# Side-chain replacements in a minibinder against alpha-ribazole phosphatase

The binder covered a surface of alpha-ribazole phosphatase from Pseudomonadota where helices and loops brought together aromatic, aliphatic and charged side chains.

Target sequence: MELHLIRHPRPDVPAGVCYGQRDVGLAEPAATVAARLRPLLPPQFELHASPLARARLLAEALGEPRLDARLKEIHFGEWEGQLFAELGGALDEWATDPLGFRAPGGESAREMSIRVLHWLDALLASAPPRPVVVVAHGGPLRAIAGHLLGLPAERWLGLDFECGHVTRLDVENWGVVLKWFNR

Starting 94-residue minibinder: MKLLARVERAGFNLLVMEDDEGRIVVRPEEPEGVELRAIAEHLSGNRYRVTLEGTAKGHPSGESSREVTLRNVDDLIDLYAKFAAASNNLARAM

Predicted structure:
């Protein structure tokens, strides 16, 4: 099965601001990004997306997405809207345990990965008859790709998905092949 | 501000500067998007108050401070580099 992973285009939020599940918009037109990506995608595909606007708008420019809340970015709770510089010692705590850290009112990366991988299990169990395209966020895409490639979760942050780019995995019974990264 | 040194540390090209108040400032030579810097104010002995400060267009500036022991300027550069790396990793996590 072909799996195409797309991180949403660049969000309309200043660099160095934590946004998580805050429903921020796009800094560039979704249609422009979709036009660049479409030649890299198969002619027909099943389309899934996060319901957050920055992902949903790109997916809607590519076709008719099935929206799934399990594909949302990590919920950063009270960190959302803050500059990284404002986080102080809490940023150190996060850096020490990125999987387990939970910002107040939010979720951990481990909790996020559980809901994302539950979605992936359901997708694979459905045995899609066509290639699958997913439009989501850095955290969810790392969980999907890291899990499929057999990376320990502590290493997933090393997968540097770029905004507005597509990564292809071929998911087979005998294994998973990374065909390209950040096209 | 007075330039004291240019340093490459952990993939960052950094300027070490002294401000008009005698504080030591570490910042990137060419910031992209947000300007992150560390400002060290001497307290006593080897103790310093280090302020980590950031600004981004369209957002109020923000900061946090901590008291630390700095044996030399390399400790401040290392503190900055760890903060900058953590910030980059957090940005990737989103």
């Amino acid at each position: 099965m072909e799996l195409h992973l797309i991180r949403h285009p660049r969000p309309d939020v200043p660099a160095g601001v934590c946004y998580g599940q805050r429903d921020v918009g796009l800094a560039e037109p979704a249609a422009t990004v979709a036009a660049r990506l479409r030649p890299l995608l198969p002619p027909q595909f099943e389309l899934h997306a996060s319901p957050l606007a920055r992902a949903r708008l790109l997916a809607e420019a590519l076709g008719e997405p099935r929206l799934d809340a399990r594909l949302k970015e990590i919920h950063f709770g009270e960190w959302e809207g803050q500059l990284f510089a404002e986080l102080g010692g809490a940023l150190d705590e996060w850096a020490t345990d990125p999987l387990g850290f939970r910002a107040p009112g939010g979720e951990s990366a481990r909790e996020m990965s559980i809901r994302v991988l539950h979605w992936l299990d359901a997708l694979l169990a459905s045995a899609p008859p066509r290639p699958v395209v997913v439009v989501a966020h850095g955290g969810p895409l790392r969980a999907i790709a890291g899990h499929l490639l057999g990376l320990p979760a502590e290493r997933w942050l090393g997968l540097d998905f770029e905004c507005g780019h597509v990564t292809r995995l071929d998911v087979e019974n005998w294994g998973v092949v990374l065909k390209w990264f950040n096209r | 501000m007075k330039l004291l040194a240019r340093v490459e540390r952990a993939g960052f090209n950094l300027l070490v500067m002294e401000d008009d108040e005698g504080r030591i400032v570490v910042r990137p030579e060419e910031p992209e998007g947000v300007e992150l810097r560390a400002i060290a104010e001497h307290l006593s002995g080897n103790r310093y108050r280090v302020t980590l400060e950031g600004t981004a267009k369209g957002h109020p500036s923000g900061e946090s401070s901590r008291e630390v022991t700095l044996r030399n300027v390399d400790d401040l550069i290392d503190l900055y580099a760890k903060f900058a790396a953590a910030s980059n990793n957090l940005a990737r996590a989103m």

The binder faced this surface with its helix, strands and loops. All structures and binding changes were computed, and none was checked by measurement. Each trial modified the running best, initially the starting design, and replaced residues were always the binder's.

## Trial 1

Glutamate in place of His59, phenylalanine in place of Ala91 and tyrosine in place of Arg92 were predicted to impair binding severely. Loop residue His59 had contacted target Pro14, Val17 and Leu83. On the helix, Ala91 had met target Phe84, and Arg92 had formed a salt bridge with target Asp160. The variant could not be placed reliably, so crowding and lost charge pairing remained conjectures.

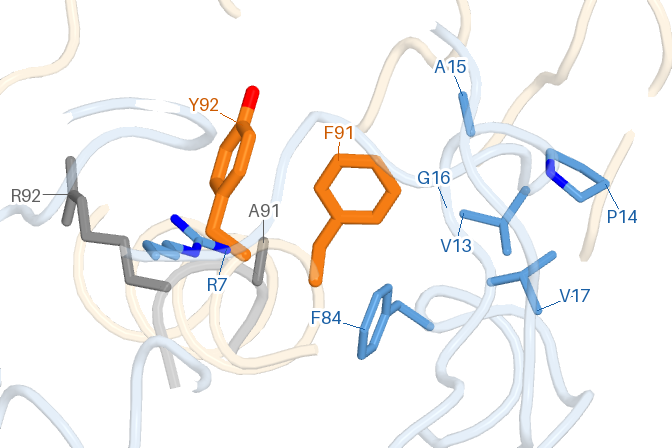
Replacements at binder positions 91 and 92 near target Arg7 and Phe84, with old side chains gray, new ones orange and target residues blue. Each close-up shows one of several predicted models, with close polar atoms joined by dashes; the text follows the consensus of the predictions, so the two can differ.

## Trial 2

Serine in place of Glu63 was superior by the score and was carried forward. Both side chains at this strand position only grazed target Ala85 and Glu86. Removing a negative charge near that glutamate may have eased repulsion.

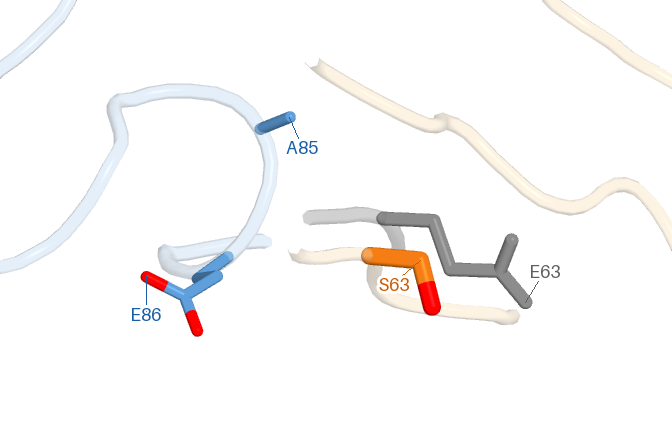
Serine in place of Glu63, beside target Ala85 and Glu86.

## Trial 3

Glutamate in place of Ser87 with lysine in place of Leu90 was predicted to be highly damaging. Both original helix residues had touched target Phe84, and Leu90 had also nestled among target Phe76, Trp79, Leu91 and Trp94. No dependable complex emerged, plausibly because burying charges in this hydrophobic patch was costly.

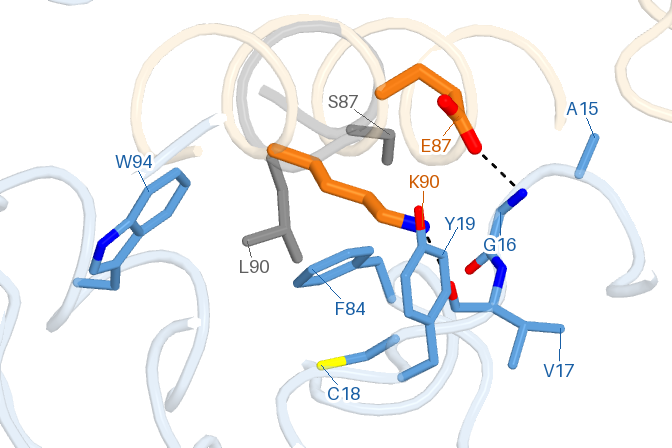
Replacements at binder positions 87 and 90, near target Phe84 and Trp94.

## Trial 4

Tyrosine in place of Val34 and histidine in place of Phe83 were predicted to improve binding, and both were kept. Strand residue Val34 had reached only target Ala15; tyrosine added target Gly16, Leu83 and Phe84 and hydrogen-bonded to the target's Ala85 backbone. On the helix, histidine preserved packing against target Gly88 and Leu91 and bonded to the target's Phe84 backbone. Either polar ring may have offset the loss of a backbone bond between binder Ser64 and target Ala85.

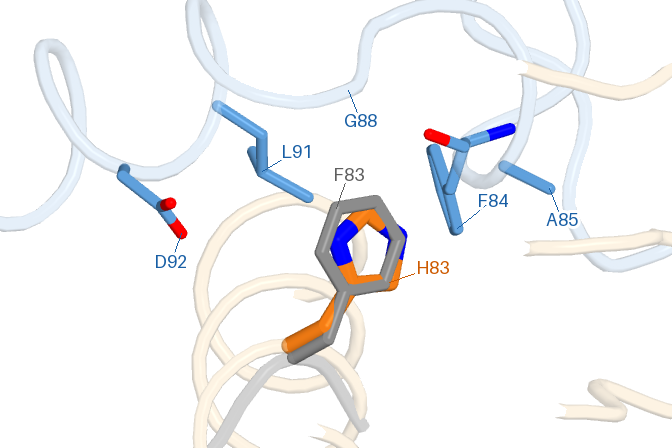
Histidine in place of Phe83, with target Phe84, Gly88 and Leu91.

## Trial 5

Serine in place of Ala56, glutamate in place of Pro60 and leucine in place of Asn89 were predicted to be advantageous and entered the running best. Strand residue Ser56 gained a hydrogen bond to the target's Ala15 backbone, while loop position 60 stayed peripheral. On the helix, leucine extended asparagine's contact with target Trp94 to target Ala95 and Leu157, all suitably nonpolar. Binder His83 also gained bonds to target Gly88 and Asp92. Individual contributions were not separable.

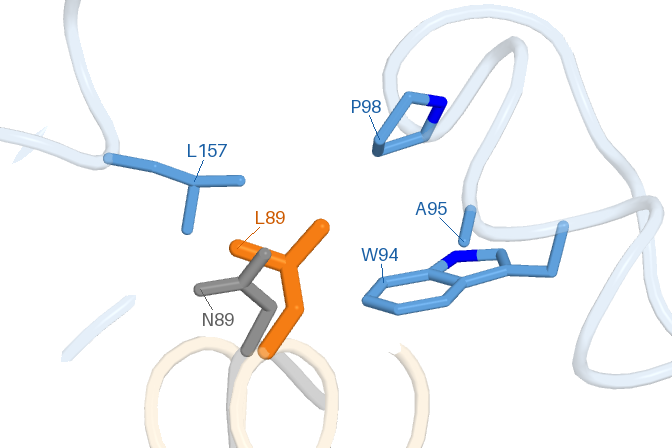
Leucine in place of Asn89, with target Trp94, Ala95 and Leu157.

## Trial 6

Glutamate in place of Met17 left predicted binding essentially unchanged and was not adopted. Neither side chain on this strand made lasting contact with the target.

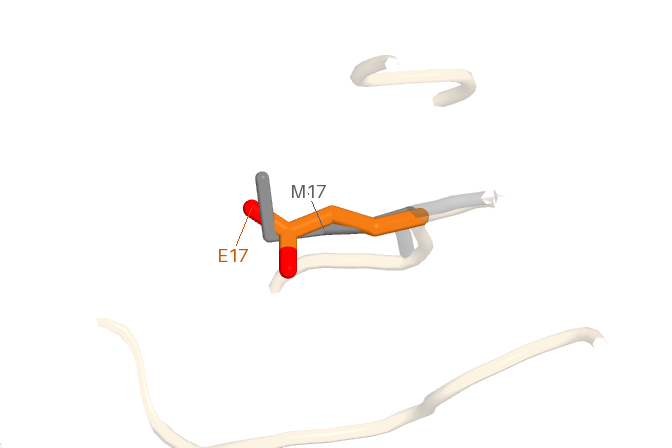
Glutamate in place of Met17, with no target residue near enough to draw.

## Trial 7

Tyrosine in place of His59, arginine in place of Lys82 and phenylalanine in place of Ala93 were predicted to be tolerated, leaving the running best unchanged. Tyrosine reached beyond target Pro14 to target Val17 and Leu83. On the helix, phenylalanine spread from target Trp94 to target Phe76, Pro98, Ala109 and Leu157, whereas arginine largely lost lysine's contact with target Asp92. Broader contact brought no net predicted gain.

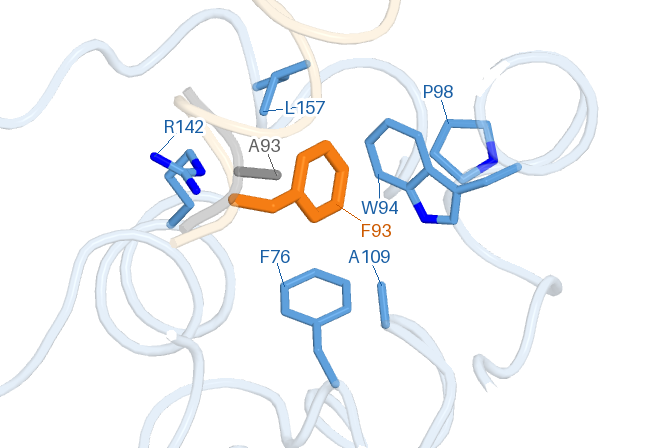
Phenylalanine in place of Ala93, with target Phe76, Trp94 and Pro98.

## Trial 8

With lysine in place of both Leu36 and Leu89, the design was inferior by the score. Strand position 36 lost its faint contact with target Ala85. Lys89 kept leucine's partners and bonded to the target's Ala95 backbone, but binder His83 lost bonds to target Phe84 and Asp92. Those losses, or charge on a nonpolar surface, may have been responsible.

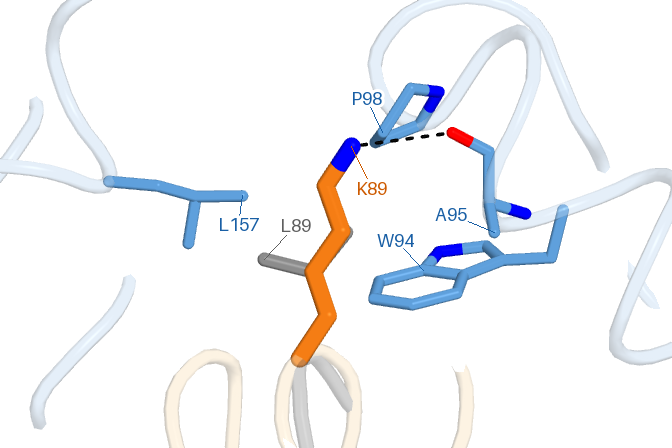
Lysine in place of Leu89, with target Trp94, Ala95 and Leu157.

## Trial 9

Serine in place of Gly54 and phenylalanine in place of Met94 were predicted to impair binding greatly. Strand position 54 remained marginal to the interface. Terminal Met94 had lain against target Val17, Cys18, Tyr19, Phe76 and Phe84; the rigid ring shifted toward target Glu73, Ile74 and Gly139. Binder Tyr34 also lost contacts, suggesting that the binder had been displaced.

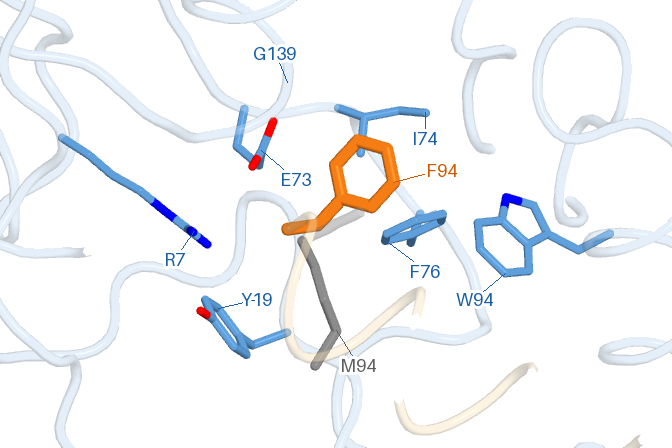
Phenylalanine in place of Met94, with target Tyr19, Glu73 and Phe76.

## Trial 10

Valine in place of Leu52 was predicted to be damaging. This strand residue had merely brushed target Ala85 and Gly88, yet binder Tyr34, Ser56 and His59 all lost contacts when it changed, despite gains elsewhere. Leucine may have helped position the binder's sheet.

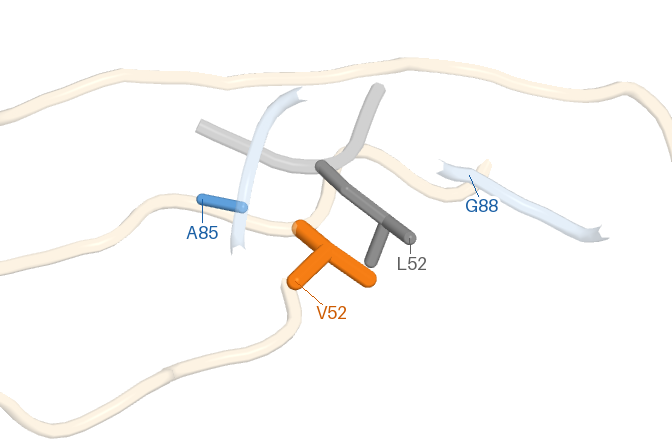
Valine in place of Leu52, near target Ala85 and Gly88.

## Trial 11

Phenylalanine in place of Tyr34, proline in place of Ser87 and leucine in place of Met94 gave a design far inferior by the score. Its binding orientation was unresolved. Possible causes were loss of the tyrosine's bond to target Ala85, helix distortion beside target Phe84, and a poorer fit of branched leucine near target Tyr19.

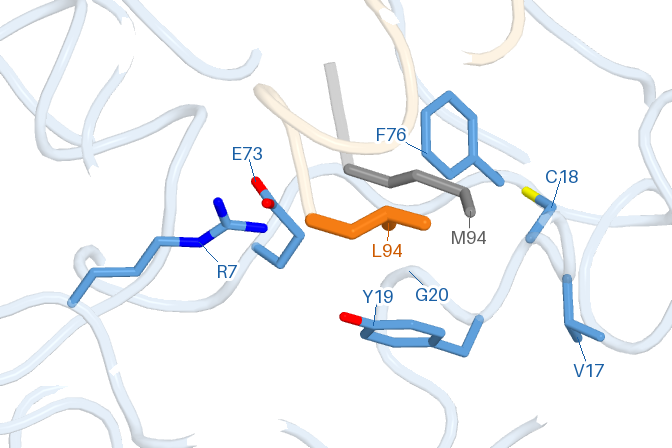
Leucine in place of Met94, with target Cys18, Tyr19 and Phe76.

## Trial 12

Alanine in place of Ser63 with glutamine in place of Ser87 was predicted to impair binding. Both positions kept their neighbours, but binder Met94 lost its backbone hydrogen bond to target Tyr19. The longer glutamine against target Phe84 may have nudged the helix.

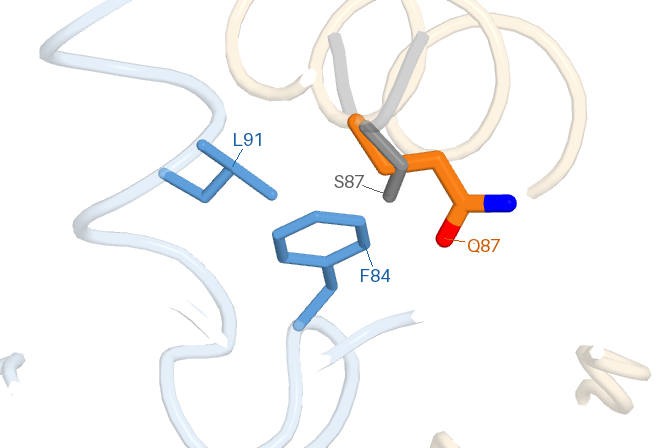
Glutamine in place of Ser87, with target Phe84 and Leu91.

## Trial 13

Threonine in place of Ser63, lysine in place of Arg92 and phenylalanine in place of Ala93 were roughly neutral by the score and were not retained. Threonine stayed peripheral. Lysine lacked arginine's salt bridge to target Asp160 and its bond to the target's Leu157 backbone, while phenylalanine again packed broadly around target Trp94. Loss and gain may have cancelled.

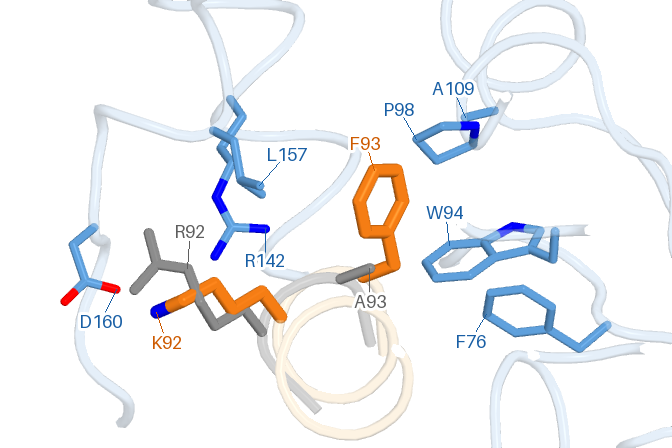
Replacements at binder positions 92 and 93, with target Trp94, Leu157 and Asp160.

## Trial 14

Aspartate in place of Glu35 was predicted to be tolerated without benefit, and the running best stood. Neither acid on this strand engaged the target consistently.

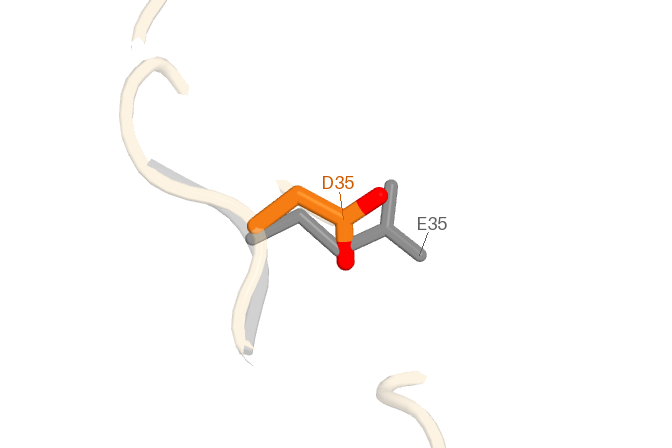
Aspartate in place of Glu35, with no target residue within drawing range.

## Trial 15

Tryptophan in place of Gly54 was predicted to be severely damaging. Where glycine had scarcely met the target, the indole lay against target Ala15, Gly16 and Leu83. Binder Tyr34 lost target Gly16, Leu83 and Phe84, suggesting that the rings competed for the same space.

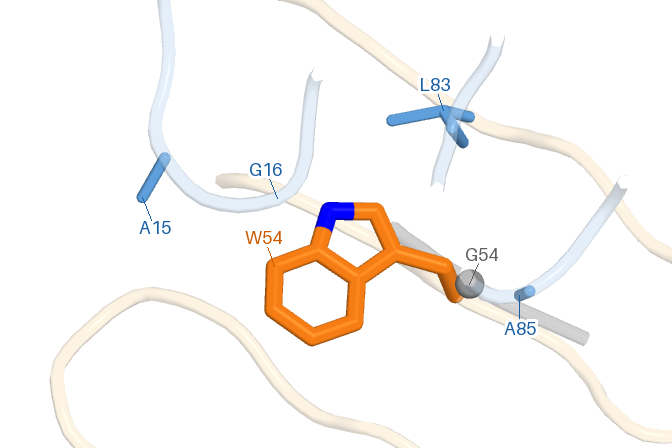
Tryptophan in place of Gly54, with target Ala15, Gly16 and Leu83.

## Trial 16

With phenylalanine in place of Leu89 and tyrosine in place of Leu90, the design was greatly inferior by the score. Position 89 lost target Ala95, position 90 lost target Cys18 and Trp79, and binder Tyr34 withdrew from target Leu83, Phe84 and Ala85. One or both rings were probably too bulky to seat as leucine had.

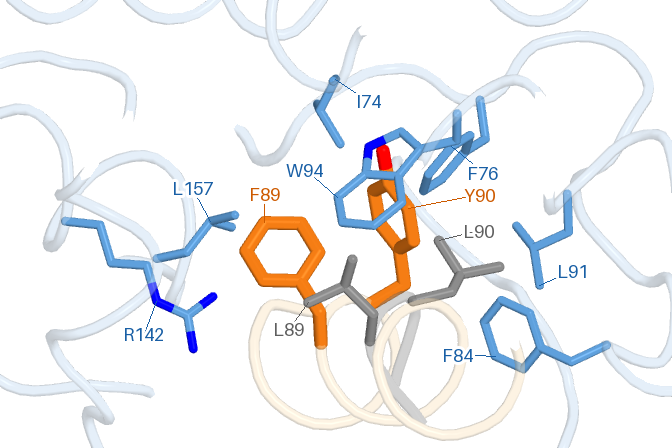
Replacements at binder positions 89 and 90, with target Phe76, Phe84 and Trp94.

## Overall best design

The design from trial 5 ranked highest and was far superior to the start by the score. It carried Tyr34, Ser56, Glu60, Ser63, His83 and Leu89, and its interface was predicted with confidence.

Final sequence: MKLLARVERAGFNLLVMEDDEGRIVVRPEEPEGYELRAIAEHLSGNRYRVTLEGTSKGHESGSSSREVTLRNVDDLIDLYAKHAAASNLLARAM

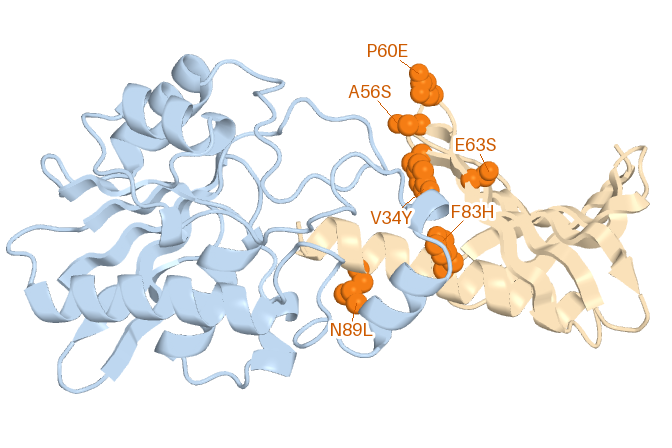
The final complex, with the target pale blue, the binder pale orange and side chains differing from the start as orange spheres.

## What the predictions favored

The predictions favored aliphatic side chains against the target's aromatic patch: binder Leu89, Leu90 and Met94 around target Phe76, Phe84 and Trp94, with small residues at binder positions 87 and 91. Nearby, binder Tyr34, Ser56 and His83 hydrogen-bonded to target backbone, and binder Arg66 and Arg92 paired with target Asp92 and Asp160, respectively. Binder position 63 favored neutral serine over glutamate, while Leu52 and Gly54 were best preserved despite little direct contact.

Designs with added charge or bulk at binder positions 87, 89 and 90, or with substitutes for Met94, were disfavored, although these replacements were tested only in combination. New contacts were not predicted to help when they cost binder Tyr34 its packing.